# Reading mutations at a nanobody interface

Target, an AAA domain-containing protein from Micrococcales: MTRRVVLLCGPAGAGKTTAARASGLRVFDRDDPDWSTDAEFNEAIASLREERDTQAVVIRAGATSSARAKTRRLIGATEVYVVLQPREVLARRIHHRGRADARHTLAALNAWFRSFDRDDGVELFTGWADDTVALGVIGTVW

Starting binder, a 114-residue nanobody: QVQLQESGGGLVQAGGSLRLSCAASGSIGDIVMAGWYRQAPGKQREFVAVSFRRGPQYAGSVKGRFTISRDNAKNTVYLQMNSLEPEDTAVYYCNVLIGGKLYWGQGTQVTVSA

Predicted complex (target, then binder):
Amino acid sequence: MTRRVVLLCGPAGAGKTTAARASGLRVFDRDDPDWSTDAEFNEAIASLREERDTQAVVIRAGATSSARAKTRRLIGATEVYVVLQPREVLARRIHHRGRADARHTLAALNAWFRSFDRDDGVELFTGWADDTVALGVIGTVW
Amino acid sequence: QVQLQESGGGLVQAGGSLRLSCAASGSIGDIVMAGWYRQAPGKQREFVAVSFRRGPQYAGSVKGRFTISRDNAKNTVYLQMNSLEPEDTAVYYCNVLIGGKLYWGQGTQVTVSA
């Protein structure tokens, strides 16, 4: 069994969770209610570095190359991707849902895009290798 | 300090069942995440099962045969192993995340004879 530890990053609502679940791998999602703090989540995922034959996906916001590099080193990631959609599409989706946390979600979305860089040459996620699974993406036009 | 004690291992014939337990003592909180791993002789330790709030996840080789569960009141994690095969022979380790730290057990031997 070949070790595969994927770091999957992107803004809120871009489809990270859907993509991760489609992989069939073990999924660690920072936004799950299991996690109270970043420190707690980081403690859980740090064990992946020591797992030589494991297969997993770790989901983080990861807007900056420095944030992606930090997590990549922590978990010993074999692959790093960004799931991306146009900010305007994601913002419209947040407004359309009308959830109580819409203001916070929109603020986080905007902060992500203000910070986003590709200084590390990070690849955009286009689907899993050896499958036809498309991202469950609404509004794929940038 | 938190200590983990695995129990329930042993020798069983193929097709049989075992239930492993992992009891956390000295804890100062609830189990946030719990997992089971195994290591066969000459092989690397591999993932078996993990318990998240959103539900459990399993290695493909054990899915449908093994069930992870936990009793948060007792700070104990279980692994029900059914339809055991000789390839399941290994030392089984639990880990738990409590109080912001990940702890590992010492392991329990499971041997499945043909």

Numbering runs sequentially along each chain, not by an antibody scheme, and residues are the binder's unless marked as the target's. Every structure and outcome here was computed, not measured in an assay.

The site combined the target's aromatic Phe28 and Trp35 with its acidic Asp32, Asp34, Glu40 and Glu43 and its basic Arg26. The binder's CDR2 lay along the target loop from Asp32 to Trp35, while CDR1 and CDR3 met target Trp35 and the adjoining helix. Framework residues touched target Arg26, Glu51 and Arg52.

Each mutant was made from, and compared with, the working design, meaning the best so far.

## 1. V50I+R54L

In CDR2, Val50 rested on target Arg26, while Arg54 touched target Pro33 and formed a salt bridge with target Asp32. My read of the prediction was a probable loss in affinity.

Ile50 also reached target Phe28, but Leu54 kept only a packing contact with target Asp32, and Tyr37 lost its hydrogen bond to target Glu51. The missing polar interactions may have outweighed any relief from removing a positive charge near target Arg21.

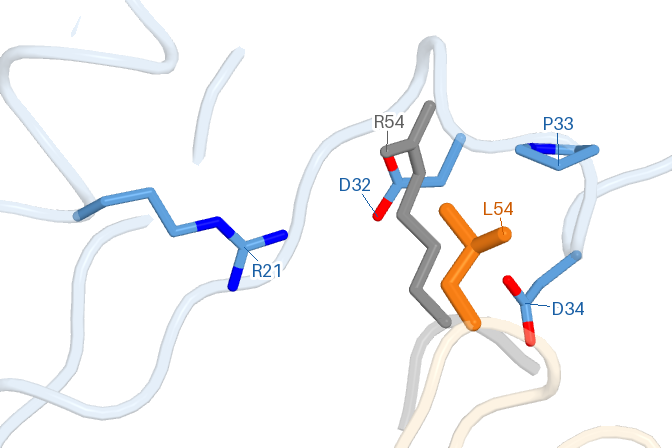
R54L near target Arg21, Asp32 and Pro33, with the old side chain gray, the new one orange and target residues blue. In every panel, a dashed line is a polar contact in that particular model; a bond that most other predictions lack is treated as absent in the text.

## 2. K101G

Lys101 in CDR3 only grazed target Glu43. With this mutation, the binder was predicted to be a much looser partner.

No reliable pose emerged. So faint a contact did not explain the loss, though glycine may have made the loop too flexible.

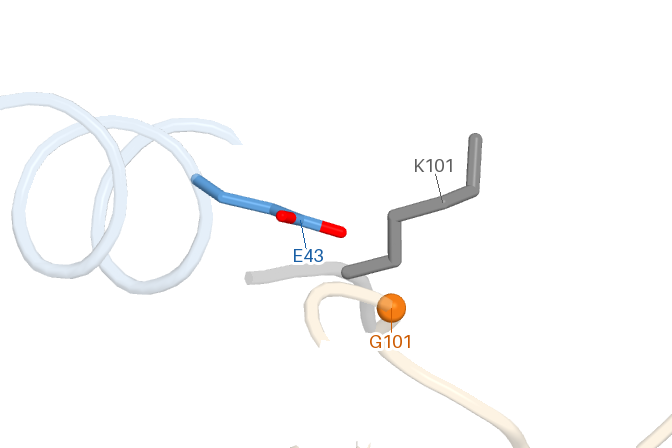
K101G beside target Glu43.

## 3. G100D

Gly100 in CDR3 made marginal contact with target Glu43. The computed consequence for complex formation was a large loss.

The binder could not be placed with confidence. The loop may have needed glycine's small size or backbone freedom.

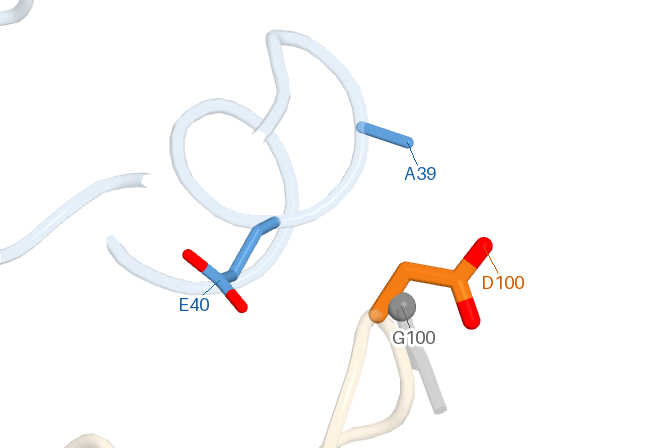
G100D near target Ala39 and Glu40.

## 4. F52I+R53N

In CDR2, Phe52 lay against target Phe28 and Trp35. Arg53 touched target Pro33 and Asp34, with a backbone hydrogen bond to the latter. The predicted binding outlook was negative.

Asn53 added a hydrogen bond to target Asp34 but left target Pro33, and Glu46 gained a salt bridge with target Arg52. Ile52 only brushed target Asp34 and Trp35, suggesting that the new bonds could not replace aromatic packing.

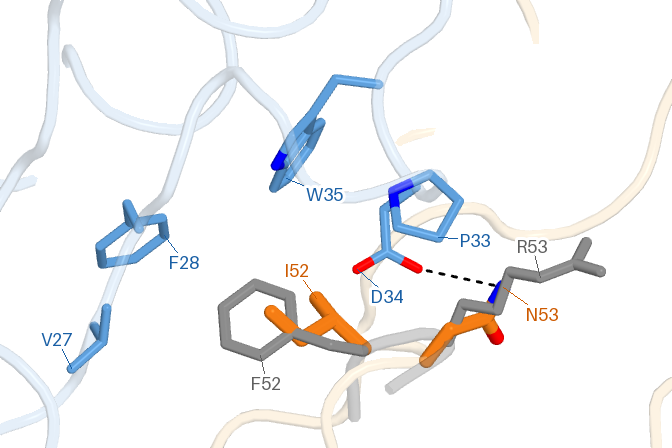
F52I+R53N with target Phe28, Pro33, Asp34 and Trp35.

## 5. F52H+R54E

Phe52 met the target's aromatic pair, and Arg54 paired with target Asp32. I read this prediction as a large drop in affinity.

There was no dependable pose. Glutamate could have repelled target Asp32, and histidine is more polar than phenylalanine, but their effects were not separated.

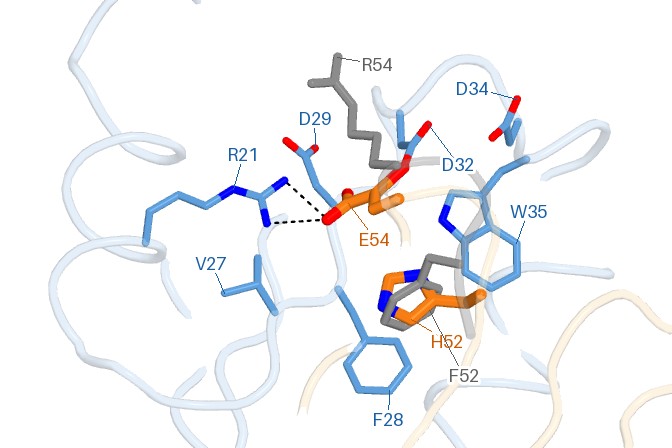
F52H+R54E with target Arg21, Phe28, Asp32 and Trp35.

## 6. K101R+L102F

In CDR3, Lys101 skimmed target Glu43, while Leu102 leaned on that residue and hydrogen-bonded to it through the backbone. These mutations gave the target a far looser predicted partner.

The binding geometry was uncertain. Larger side chains may have crowded the loop against the target helix.

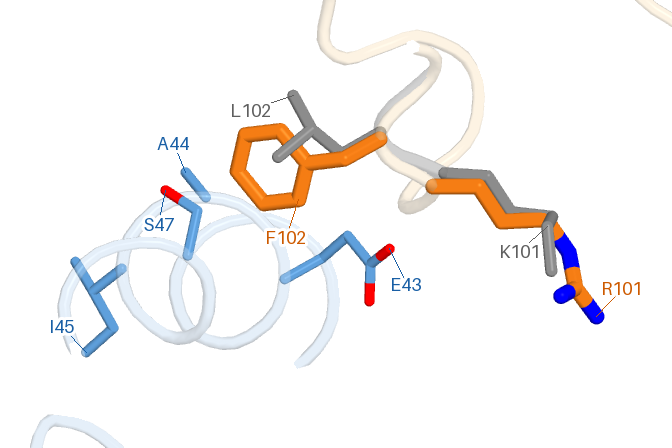
K101R+L102F laid onto the working design's pose, near target Glu43 and Ser47.

## 7. D30S+G99D

Neither Asp30 in CDR1 nor Gly99 in CDR3 touched the target consistently. For complex formation, the modelled result was a gain, and this mutant became the working design.

Ser30 and Asp99 also lacked stable contacts, so the interface offered no explanation. An effect on loop shape was possible, but neither mutation could be credited alone.

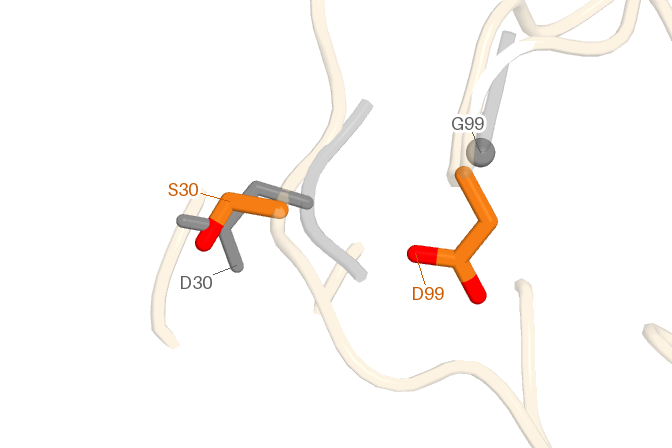
D30S+G99D, with no target residue near enough to draw.

## 8. F52K+Q57N

Phe52 now touched target Phe28, Asp34 and Trp35. Gln57, also in CDR2, lay against target Arg26 and hydrogen-bonded to the backbone of target Val27. The computed outlook for binding was strongly negative.

No convincing pose remained. Lysine probably suited the aromatic patch poorly, and asparagine may have been too short for the hydrogen bond.

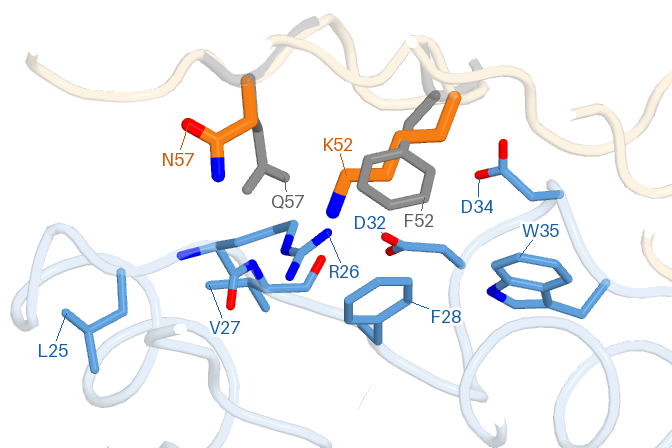
F52K+Q57N laid onto the working design's pose, near target Arg26, Val27, Phe28 and Trp35.

## 9. R54Y+K101R

Arg54 held its salt bridge to target Asp32, and Lys101 scarcely reached target Glu43. My read was a steep fall in predicted affinity.

The mutant had no trustworthy placement. Tyrosine could not supply the salt bridge, although K101R, shared with mutant 6, may also have contributed.

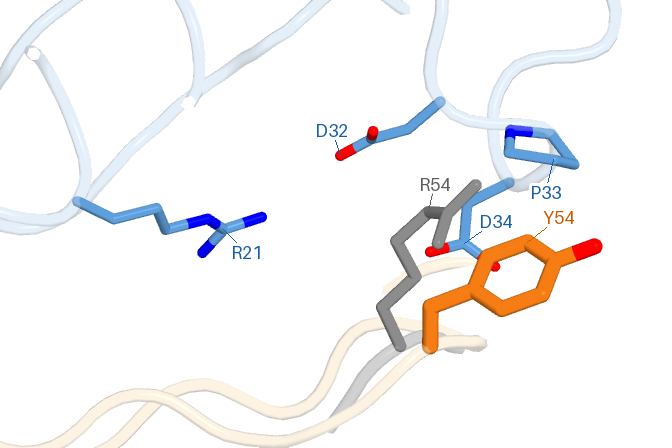
R54Y near target Arg21, Asp32 and Pro33.

## 10. R53M+Q57W

Arg53 hydrogen-bonded to target Pro33 and Asp34, and Gln57 to target Val27. With both mutations built in, the binder was expected to hold much more loosely.

The pose changed: Met53 met target Arg114, and Trp57 lay among target residues including Val82, Leu84, Phe116 and Leu124. Trading polar side chains for hydrophobic ones may have removed interactions that specified the original site.

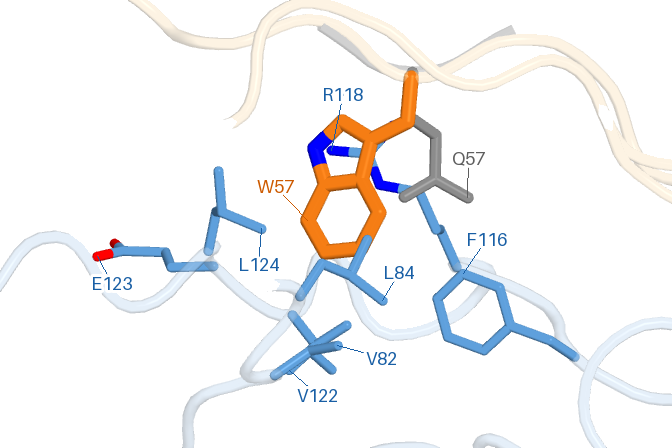
Q57W near target Val82, Leu84, Phe116 and Leu124, with the old binder laid onto the new pose.

## 11. F52I

Phe52 sat against target Phe28, Asp34 and Trp35. The predicted effect on complex formation was a large loss.

Ile52 lost target Phe28 and hardly touched the other two. This single mutation suggested that a short, branched side chain could not cover the surface reached by the ring.

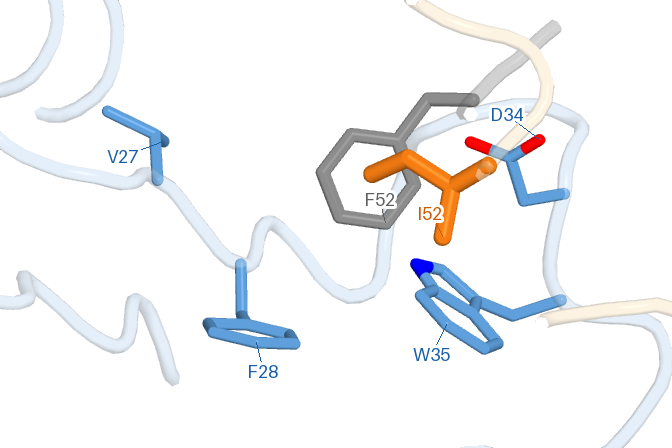
F52I with target Phe28, Asp34 and Trp35.

## 12. V32L+G100K

Val32 in CDR1 contacted target Trp35 and Glu40, while Gly100 grazed target Glu43. The modelled binding outlook was sharply negative.

No pose was credible. Leucine may have overfilled its space, or position 100 may have needed glycine, which would also fit mutant 3.

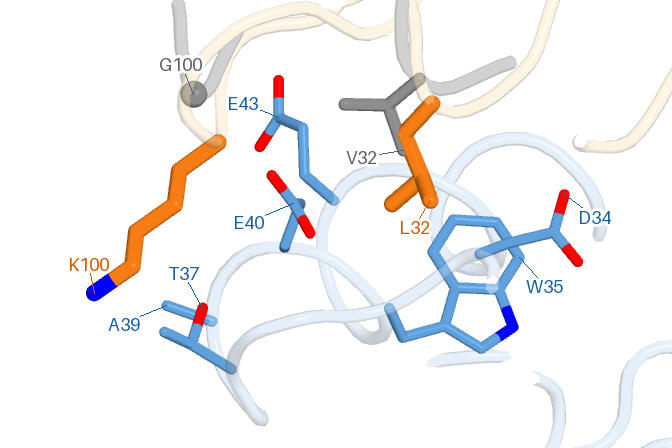
V32L+G100K laid onto the working design's pose, near target Trp35, Glu40 and Glu43.

## 13. Q57M

Gln57 touched target Arg26 and bonded to the backbone of target Val27. I took the prediction to mean a large loss in affinity.

The pose was left unresolved. Methionine is similar in size but lacks the amide, pointing to the hydrogen bond as the likely requirement.

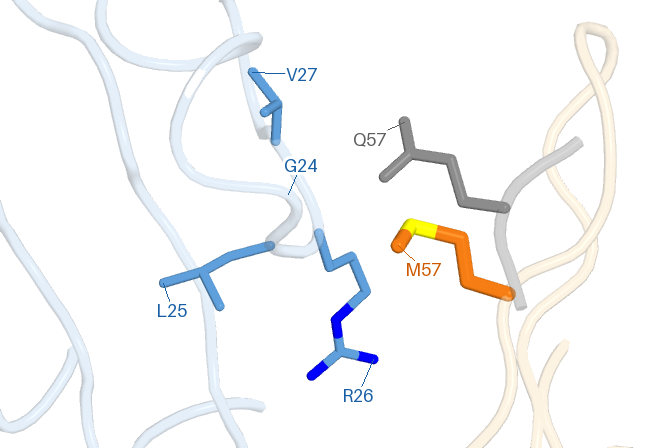
Q57M beside target Arg26 and Val27.

## 14. F52N

The Phe52 ring spanned target Phe28, Asp34 and Trp35. With asparagine there, the target was predicted to find the binder a far weaker partner.

No reliable complex emerged. A small polar amide was presumably a poor substitute for a broad nonpolar face.

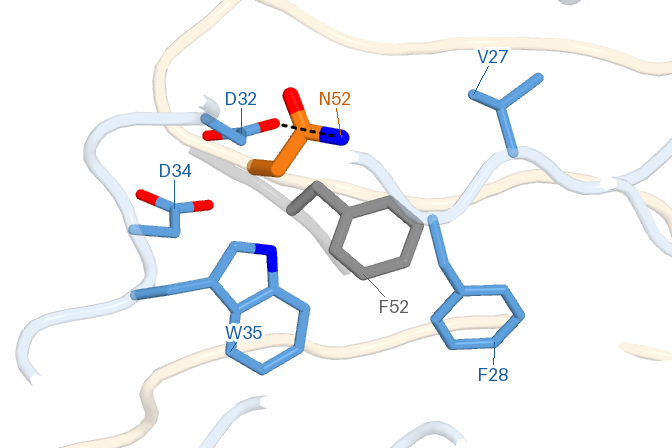
F52N with target Phe28, Asp34 and Trp35.

## 15. F52L

Again, Phe52 began against target Phe28, Asp34 and Trp35. The computed consequence for binding was a loss, milder than with F52I or F52N.

Leu52 kept target Asp34 and Trp35 but missed target Phe28. Leucine apparently replaced only part of the ring's packing.

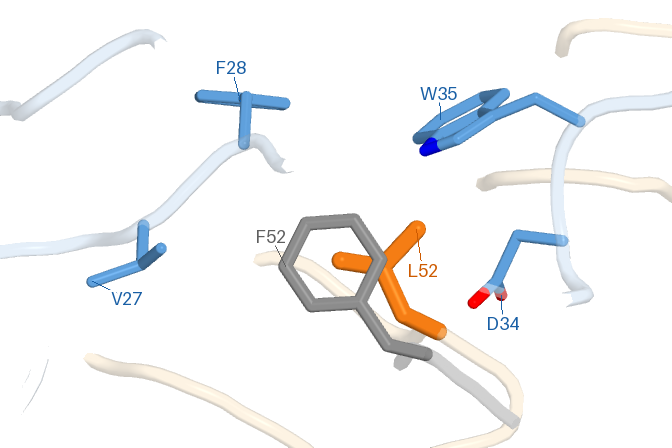
F52L with target Phe28, Asp34 and Trp35.

## 16. R53K

Arg53 lay against target Pro33 and Asp34 and hydrogen-bonded to both. The predicted binding outlook was positive, and R53K joined the working design.

Lys53 kept the same interactions, while Gln57 lost its contact with target Arg26. The contacts did not explain the gain, though the slimmer cation may have fitted the acidic loop more easily.

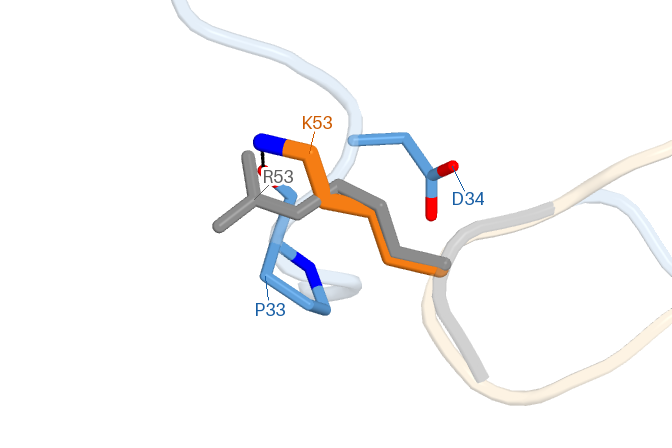
R53K beside target Pro33 and Asp34.

## 17. F52R+K53S

Phe52 covered the target's aromatic patch, and Lys53 held target Pro33 and Asp34. My read here was a large loss in modelled affinity.

The binder found no well-defined pose. Arginine probably disrupted the nonpolar packing, while serine lacked lysine's reach and charge.

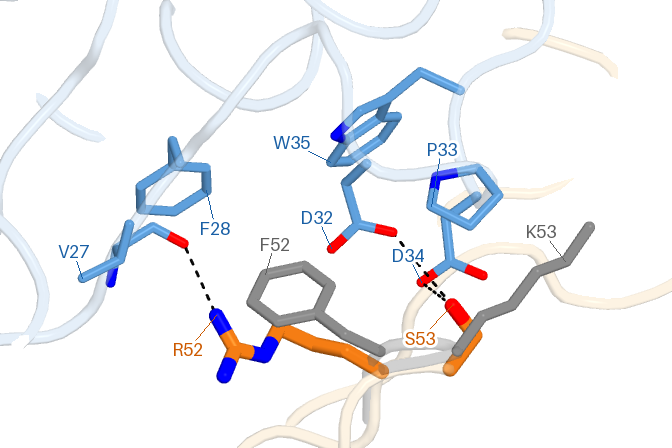
F52R+K53S with target Phe28, Pro33, Asp34 and Trp35.

## 18. S51Y+L102Y

Ser51 in CDR2 brushed target Asp34, and the Leu102 backbone bonded to target Glu43. Carrying both tyrosines, the binder was predicted to be a much looser partner.

Its placement was uncertain. Either ring may have caused crowding, and mutant 6 had also carried an aromatic residue at position 102.

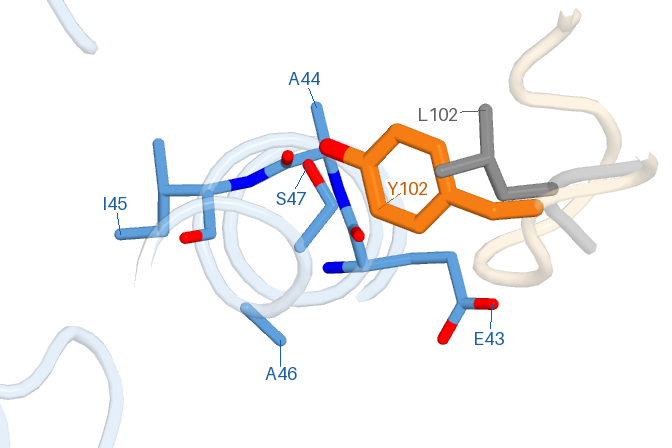
L102Y laid onto the working design's pose, near target Glu43, Ala44 and Ser47.

## The resulting design and what the target favored

The best design carried D30S+R53K+G99D. Its predicted binding was far better than the starting binder's, with moderate confidence in the modelled interface.

Final sequence: QVQLQESGGGLVQAGGSLRLSCAASGSIGSIVMAGWYRQAPGKQREFVAVSFKRGPQYAGSVKGRFTISRDNAKNTVYLQMNSLEPEDTAVYYCNVLIDGKLYWGQGTQVTVSA

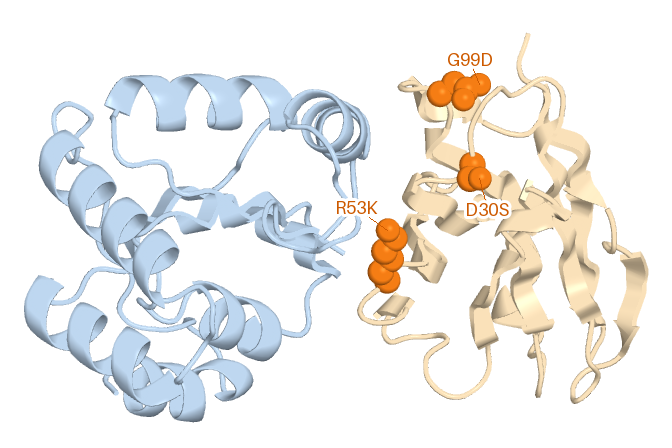
The final complex, with the target pale blue, the binder pale orange and side chains that differ from the start as orange spheres.

The predictions favored a CDR2 with phenylalanine at 52 against target Phe28 and Trp35, and glutamine at 57 bonding to the backbone of target Val27. Along the target's acidic loop, they preferred lysine to arginine at 53 and, judging only from paired mutations, arginine at 54 opposite target Asp32. Ser30 and Asp99 were favored as a pair despite lacking steady contacts.

Elsewhere, nonpolar Val32, Met33 and Leu97 covered target Trp35 and the adjoining helix, and the Leu102 backbone held target Glu43. Phe47 and Val50 lay on target Arg26, Tyr37 hydrogen-bonded to target Arg26 and Glu51, and Gln44 met target Arg52 and Asp53. None of these binder positions was tested alone.

The predictions argued against replacing Phe52, removing the Gln57 amide, or changing Gly100 or Lys101, however faint the contacts of those last two. With less certainty, since the mutations came in pairs, they also disfavored extra bulk at binder positions 32, 51 and 102.